The target is a PEBP-like protein from Aspergillus.

Target sequence: MHLTVFTISYCLLLTSVNGQHEKLFTSRPAFAKYPYPTISLRCHEIGPSGSTLHVDHMAEGAGYVPSLSWPSAARNVREYLLVSEDPDAPLSHSVIHGLYYGIPRVFTGIDHEDFELNEKHDDPYLLKGGFRYGQNRGDTVYLPPRSLPGQGPHRYFYELIALNQPIDRSKLSDRATLEEIEAAIRGKVVGWGAWAGVVKNEG

Starting binder sequence: MKKQIAILEKAIANPKEAGLTDKQKATAESFLKIAKAIEGQGSDAVYDFLELMFDFLTEKAGLSPAAASKLVRKYMRFYVDNT

The two are predicted to dock like this:
Amino acid sequence: MHLTVFTISYCLLLTSVNGQHEKLFTSRPAFAKYPYPTISLRCHEIGPSGSTLHVDHMAEGAGYVPSLSWPSAARNVREYLLVSEDPDAPLSHSVIHGLYYGIPRVFTGIDHEDFELNEKHDDPYLLKGGFRYGQNRGDTVYLPPRSLPGQGPHRYFYELIALNQPIDRSKLSDRATLEEIEAAIRGKVVGWGAWAGVVKNEG
Amino acid sequence: MKKQIAILEKAIANPKEAGLTDKQKATAESFLKIAKAIEGQGSDAVYDFLELMFDFLTEKAGLSPAAASKLVRKYMRFYVDNT
Repeated sequence: MHLTVFTISYCLLLTSVNGQHEKLFTSRPAFAKYPYPTISLRCHEIGPSGSTLHVDHMAEGAGYVPSLSWPSAARNVREYLLVSEDPDAPLSHSVIHGLYYGIPRVFTGIDHEDFELNEKHDDPYLLKGGFRYGQNRGDTVYLPPRSLPGQGPHRYFYELIALNQPIDRSKLSDRATLEEIEAAIRGKVVGWGAWAGVVKNEG
Repeated sequence: MKKQIAILEKAIANPKEAGLTDKQKATAESFLKIAKAIEGQGSDAVYDFLELMFDFLTEKAGLSPAAASKLVRKYMRFYVDNT
């Protein structure tokens, strides 16, 4: 009788890798006009959404944010927001692995070098890619996925969100929270895309 | 930007010593105007410069948007490293 539980869990994993999950940030009221993804977010170095993460993108290895790519901004896009989250942790809420705002509209991708800090810079939240990071579960720029043996598969979603107006930073704490970001983007969302990498957690 | 402004100003003031033709001097003067405008507007002006770079790279240099994006991202990383 355990096969039915595995089959149902595996099928739910496959159907939900496009960012359609009630715990995800993209299910919140700010997205009421955009209930499904409209941006093709890709990770060429790993593969299609739902692919297994390589160790280079996990805490056990280099811990790099996956290289992401997307099409040129539509005319009404002024900037992007990126959220990284795990809805599959055994908690009532998603675990935030990364929160990034102010990504320039002329960017059609990001690589791990864009998430590096210049430790001598006056703004401690400004990353080398020219955007800023907010609060995640850890006290870091990025909390890489970690192997969690025995927990079953965890999907690590990367959600790129297009805004028709910049976020008003005067409304954010110094290390912006997800709740502050959600409030600040109300009425500004004009599209989004998602890509998910999977850690299988066999054991 | 302060070091780049100073170097440009020195070269423009002494074009023979810097080895500049009249055309190269005029180009340096145009970049100096852009650099001073960015410096006077603070860090947010760099994002306007990225837009100008991207437009030049795609419209004049013929790069794909993806290739232009990679170059403006490299410039941005350099900018943050040096400010």

Every structure here is predicted, and every binding outcome is inferred from those predictions rather than measured.

## Variant 1: F54->I/R73->V

Binder F54 rests on target V106, while binder R73 touches target F107, hydrogen-bonds to the G109 backbone and forms salt bridges with D111 and D114. Predicted affinity falls sharply, and the starting binder remains the parent sequence. No reliable binding mode emerges. Valine cannot replace arginine's charge pairs, a likely cause, though F54->I may contribute.

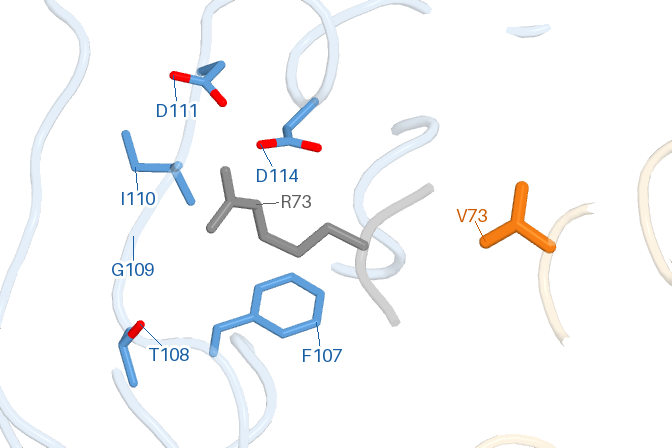
R73->V overlaid on the parent's pose near target F107, G109, D111 and D114, with the old side chain gray, the new one orange and target residues blue. These views use one predicted model apiece and draw its polar contacts as dashes; the text follows the consensus of the predictions, so the two can differ.

## Variant 2: Y47->F/R77->F

Binder Y47 lies against target P104 and hydrogen-bonds to the G130 backbone. Binder R77 contacts target E113 and K128 and pairs with D114. The result is a large predicted loss, with no dependable pose. Placing phenylalanine beside acidic residues is plausibly costly, but its effect cannot be separated from the missing tyrosine hydroxyl.

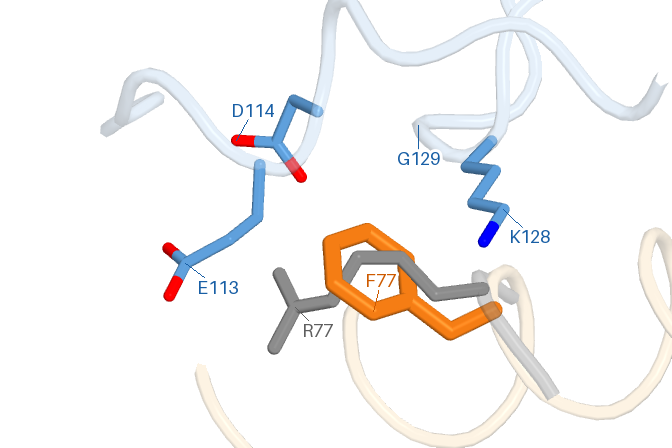
R77->F beside target E113, D114 and K128.

## Variant 3: A66->H/V80->D

Binder A66 grazes target T108, and binder V80 nestles against target L126 and K128. Predicted affinity falls steeply, and the binder's placement becomes uncertain. Aspartate may be too polar for the spot valine fills, or histidine may crowd its neighbors.

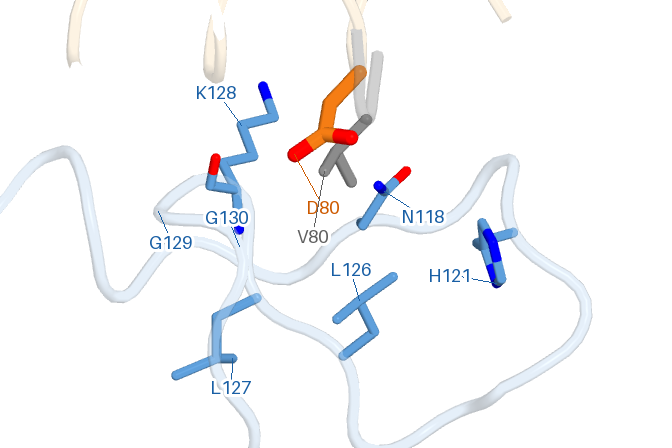
V80->D near target N118, L126 and K128.

## Variant 4: V72->Y/V80->H

Binder V72 touches target F107, while binder V80 meets target L126 and K128. A large predicted loss follows, without a convincing complex. Either ring may be too bulky where the binder's fourth helix approaches the target closely.

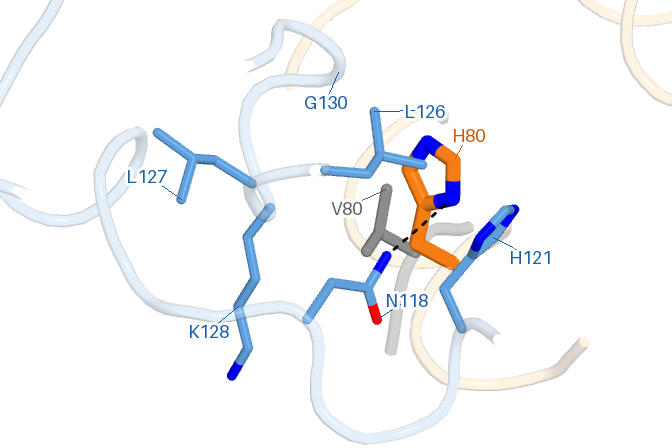
V80->H near target H121, L126 and K128.

## Variant 5: I34->E/Y75->F

Binder I34, in helix 2, and Y75, in helix 4, make no consistent target contact. Predicted affinity rises, and both substitutions enter the parent sequence. Neither new residue engages the target steadily, so contacts do not explain the gain. An effect on the binder's own fold is possible.

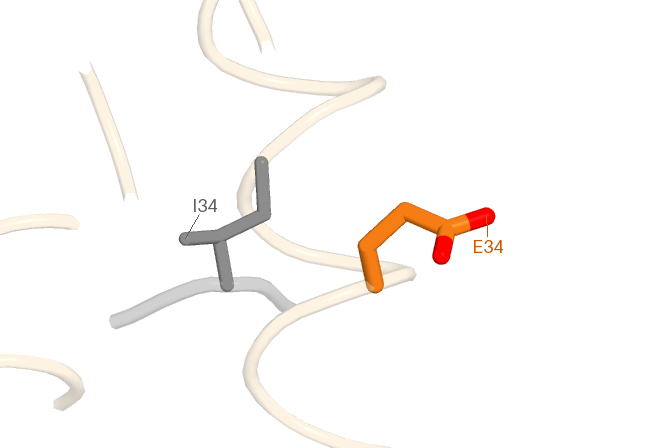
I34->E, with the old binder overlaid on the new pose and no target residue close enough to draw.

## Variant 6: Y47->L/V72->T

In the new parent, binder Y47 touches target P104 and hydrogen-bonds to the G102 and G130 backbones. Binder V72 skims target V106 and F107. Predicted affinity holds about level, so the parent stays.

Leucine retains the P104 contact, and threonine sits much as valine did. Elsewhere, binder R73 gains contact with target I110, while binder E51 loses its salt bridge to target R105. The tyrosine's hydrogen bonds appear dispensable here.

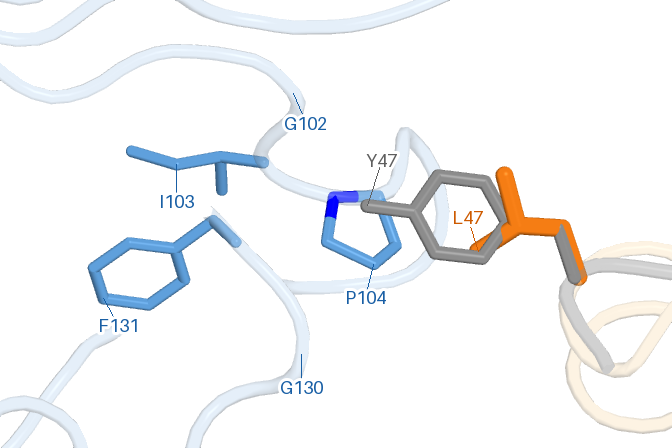
Y47->L beside target G102, P104 and G130.

## Variant 7: Y47->F/P65->D

Binder Y47 bonds to the target backbone through its hydroxyl, and binder P65 lightly brushes target S72 and T108. Predicted affinity is essentially unchanged, and neither substitution is kept. Phenylalanine covers target P104 and G130, while aspartate hydrogen-bonds to S72. This tolerance of Y47->F makes R77->F the likelier problem in variant 2, although the backgrounds differ.

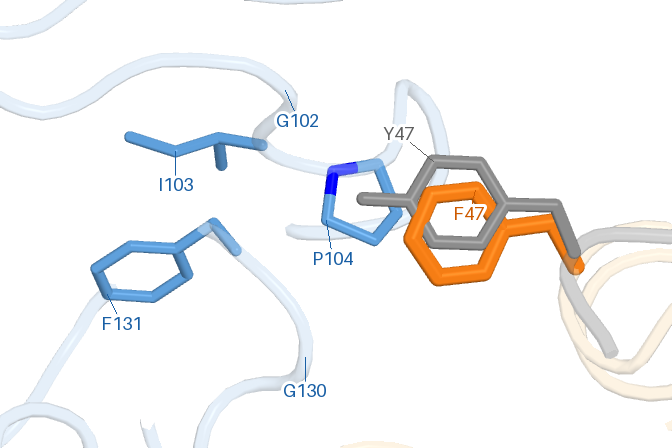
Y47->F beside target P104 and G130.

## Variant 8: A45->D/K70->D

Neither binder A45, in a loop, nor K70, in helix 4, touches the target persistently. The pair brings a predicted gain and joins the parent sequence.

The aspartates also lack steady target contacts, but binder R77 adds salt bridges to target D111 and E113. The added negative charge may shift how helix 4 presents its arginines, though neither substitution can be credited alone.

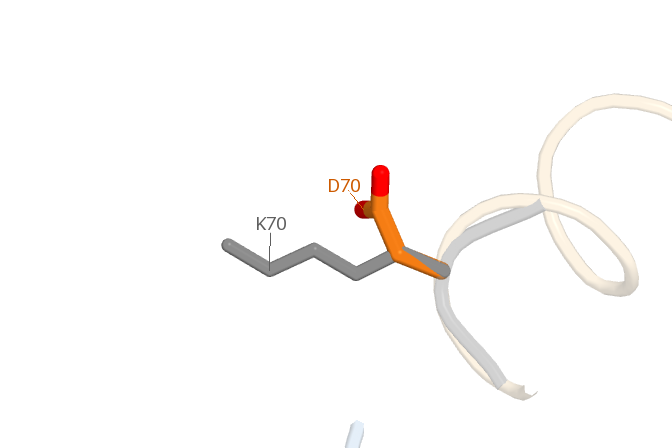
K70->D, with no target residue near enough to show.

## Variant 9: R73->L/M76->Y

Binder R73 pairs with target D111 and D114, and binder M76 lies across target G129 and G130. Predicted affinity falls far below the parent's.

Leucine keeps only the F107 contact on the target, while tyrosine reaches P104 and F107 and bonds to the G130 backbone. The pose shifts, moving binder Y47 from target G130 toward E79 and P166. Lost charge pairs and added bulk probably outweigh the new contacts.

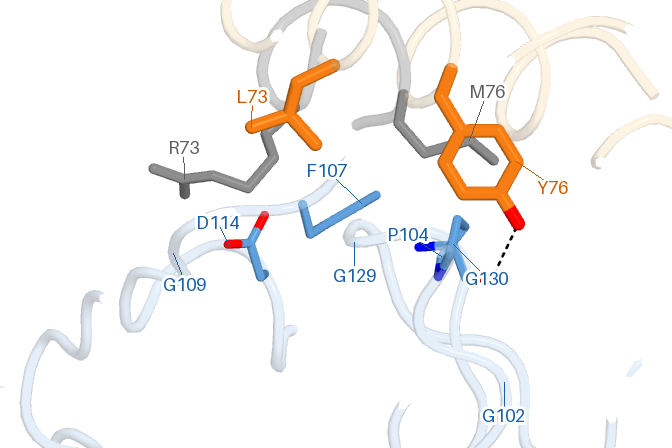
R73->L/M76->Y among target P104, F107, D114 and G130.

## Variant 10: E29->K/D81->S

Binder E29, in helix 2, has no lasting target contact, whereas binder D81 forms a salt bridge with target K128. Predicted affinity scarcely moves, and the parent is retained. The new lysine stays uninvolved, and serine gives up the bridge but hydrogen-bonds through its backbone to target N118. This charge pair at the helix end seems replaceable.

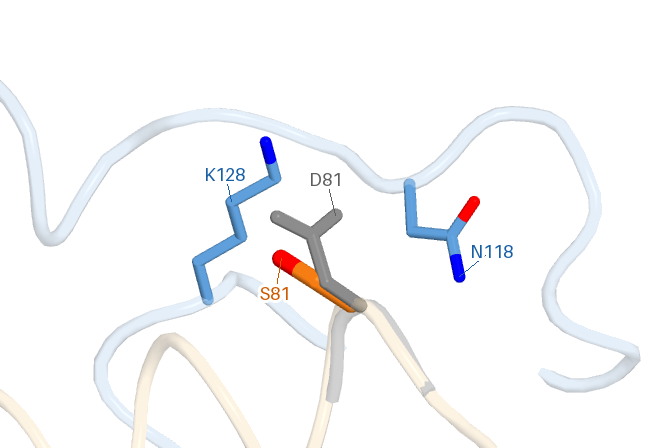
D81->S near target N118 and K128.

## Variant 11: E51->D/D81->S

Binder E51 touches target V106 and pairs with R105, as binder D81 does with target K128. There is no clear predicted gain or loss, and the parent stands. The shorter aspartate only grazes R105 and V106, and serine's backbone again bonds to target N118. Both bridges may contribute little because water competes for their charges.

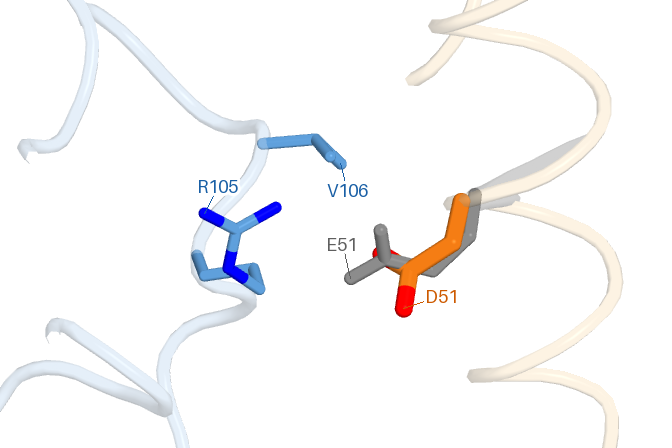
E51->D beside target R105 and V106.

## Variant 12: P65->I/M76->F

Binder P65 sits against target S72, and binder M76 covers target G129 and G130. The predicted loss is large. Isoleucine adds target T108 and phenylalanine adds P104 and F107, but binder Y47 loses target G130 and binder S69 loses target F107. A rigid ring may displace neighbors that flexible methionine accommodates.

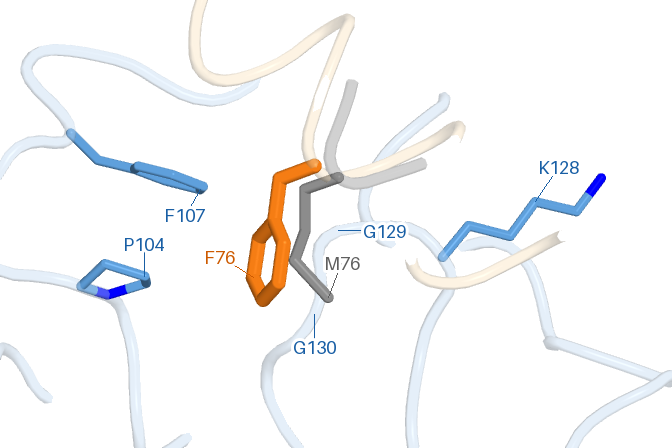
M76->F among target P104, F107, G129 and G130.

## Variant 13: S69->N/M76->R

Binder S69 fits against target F107 and hydrogen-bonds to the T108 backbone, while binder M76 rests on the target's glycine pair. Predicted affinity falls heavily.

Asparagine bonds to the target backbone at T108 and G109, and arginine at G130, yet binder R77 loses its bridge to target D111. Like the rings tried at binder position 76, arginine is larger than methionine and may disturb the fit.

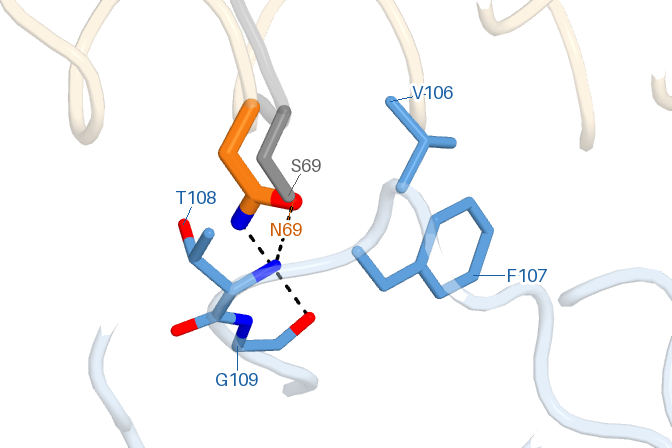
S69->N beside target F107, T108 and G109.

## Variant 14: L50->F/S69->W

Binder L50 contacts target P104, and binder S69 tucks against target F107 and T108. This variant suffers a large predicted loss and yields no trustworthy pose. Both side chains grow, so crowding is a reasonable guess.

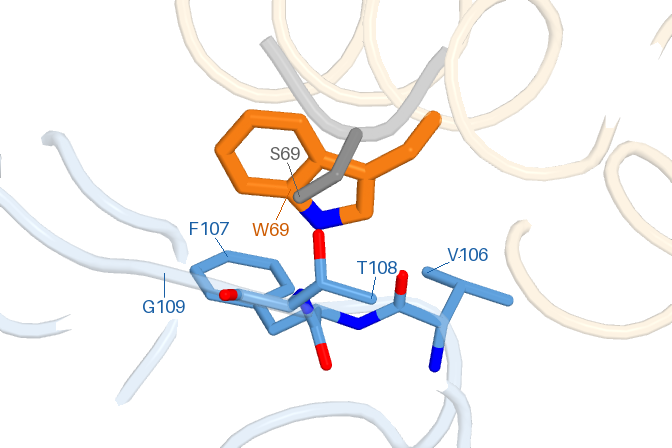
S69->W near target V106, F107 and T108.

## Variant 15: Y47->Q/S69->Y

Binder Y47 and S69 hydrogen-bond to the target backbone at G130 and T108, respectively. Predicted affinity falls by a wide margin. Glutamine bonds instead to the target's G102 backbone and tyrosine to G109. Binder V72 and R73 lose target F107, and R73 loses its G109 bond, suggesting that the new ring takes their space.

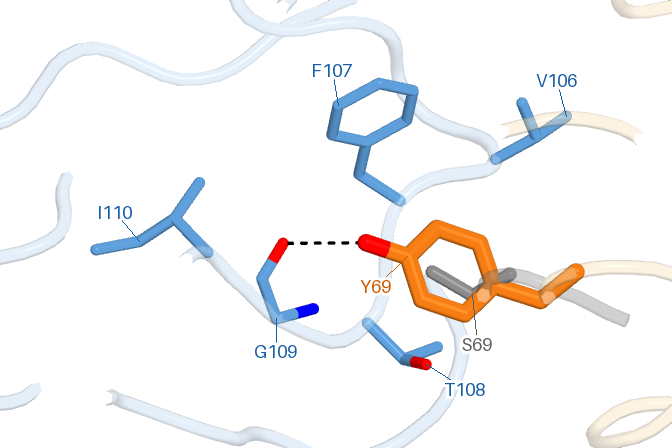
S69->Y beside target F107, T108 and G109.

## Variant 16: Y47->S/R77->E

Binder Y47 covers target P104 and G130, and binder R77 pairs with target D111, E113 and D114. Predicted affinity falls, though less drastically than in the preceding variant. Serine makes no steady contact. Glutamate preserves the backbone bond to target K128 but brings negative charge near D114. Repulsion and lost packing probably both matter.

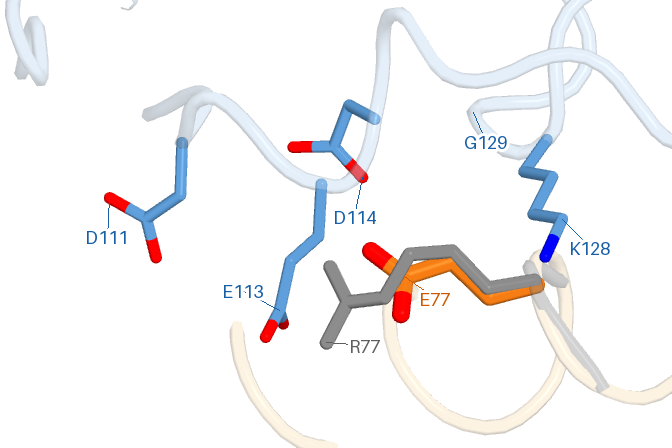
R77->E near target D111, E113, D114 and K128.

## What the predictions favor

The best design is variant 8, carrying I34->E/A45->D/K70->D/Y75->F, with a large predicted gain over the start.

Final binder sequence: MKKQIAILEKAIANPKEAGLTDKQKATAESFLKEAKAIEGQGSDDVYDFLELMFDFLTEKAGLSPAAASDLVRKFMRFYVDNT

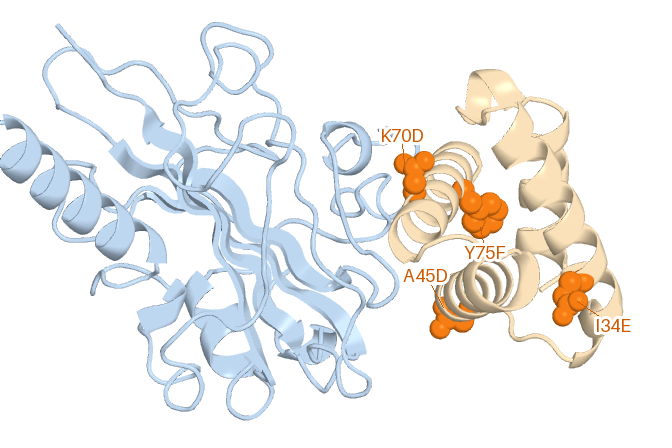
The final complex, with the target pale blue, the binder pale orange and the side chains changed from the start as orange spheres.

The predictions favor arginines at binder positions 73 and 77 in helix 4, facing the target's acidic D111, E113 and D114. Around them, they favor a close fit: small serine at 69 against target T108, a valine-sized residue at 72 against F107, flexible methionine at 76 over G129 and G130, and compact, nonpolar valine at 80 beside L126.

In binder helix 3, hydrophobic residues at 47, 50 and 54 cover target P104 and V106. Position 47 accepts tyrosine, phenylalanine or leucine, and the salt bridges from binder E51 and D81 appear optional.

The predictions disfavor removing either arginine, enlarging 69 or 76, and putting polar residues at 47 or 80, although paired substitutions leave individual blame uncertain. Both predicted gains come from positions without steady target contacts, with the interface residues left in place.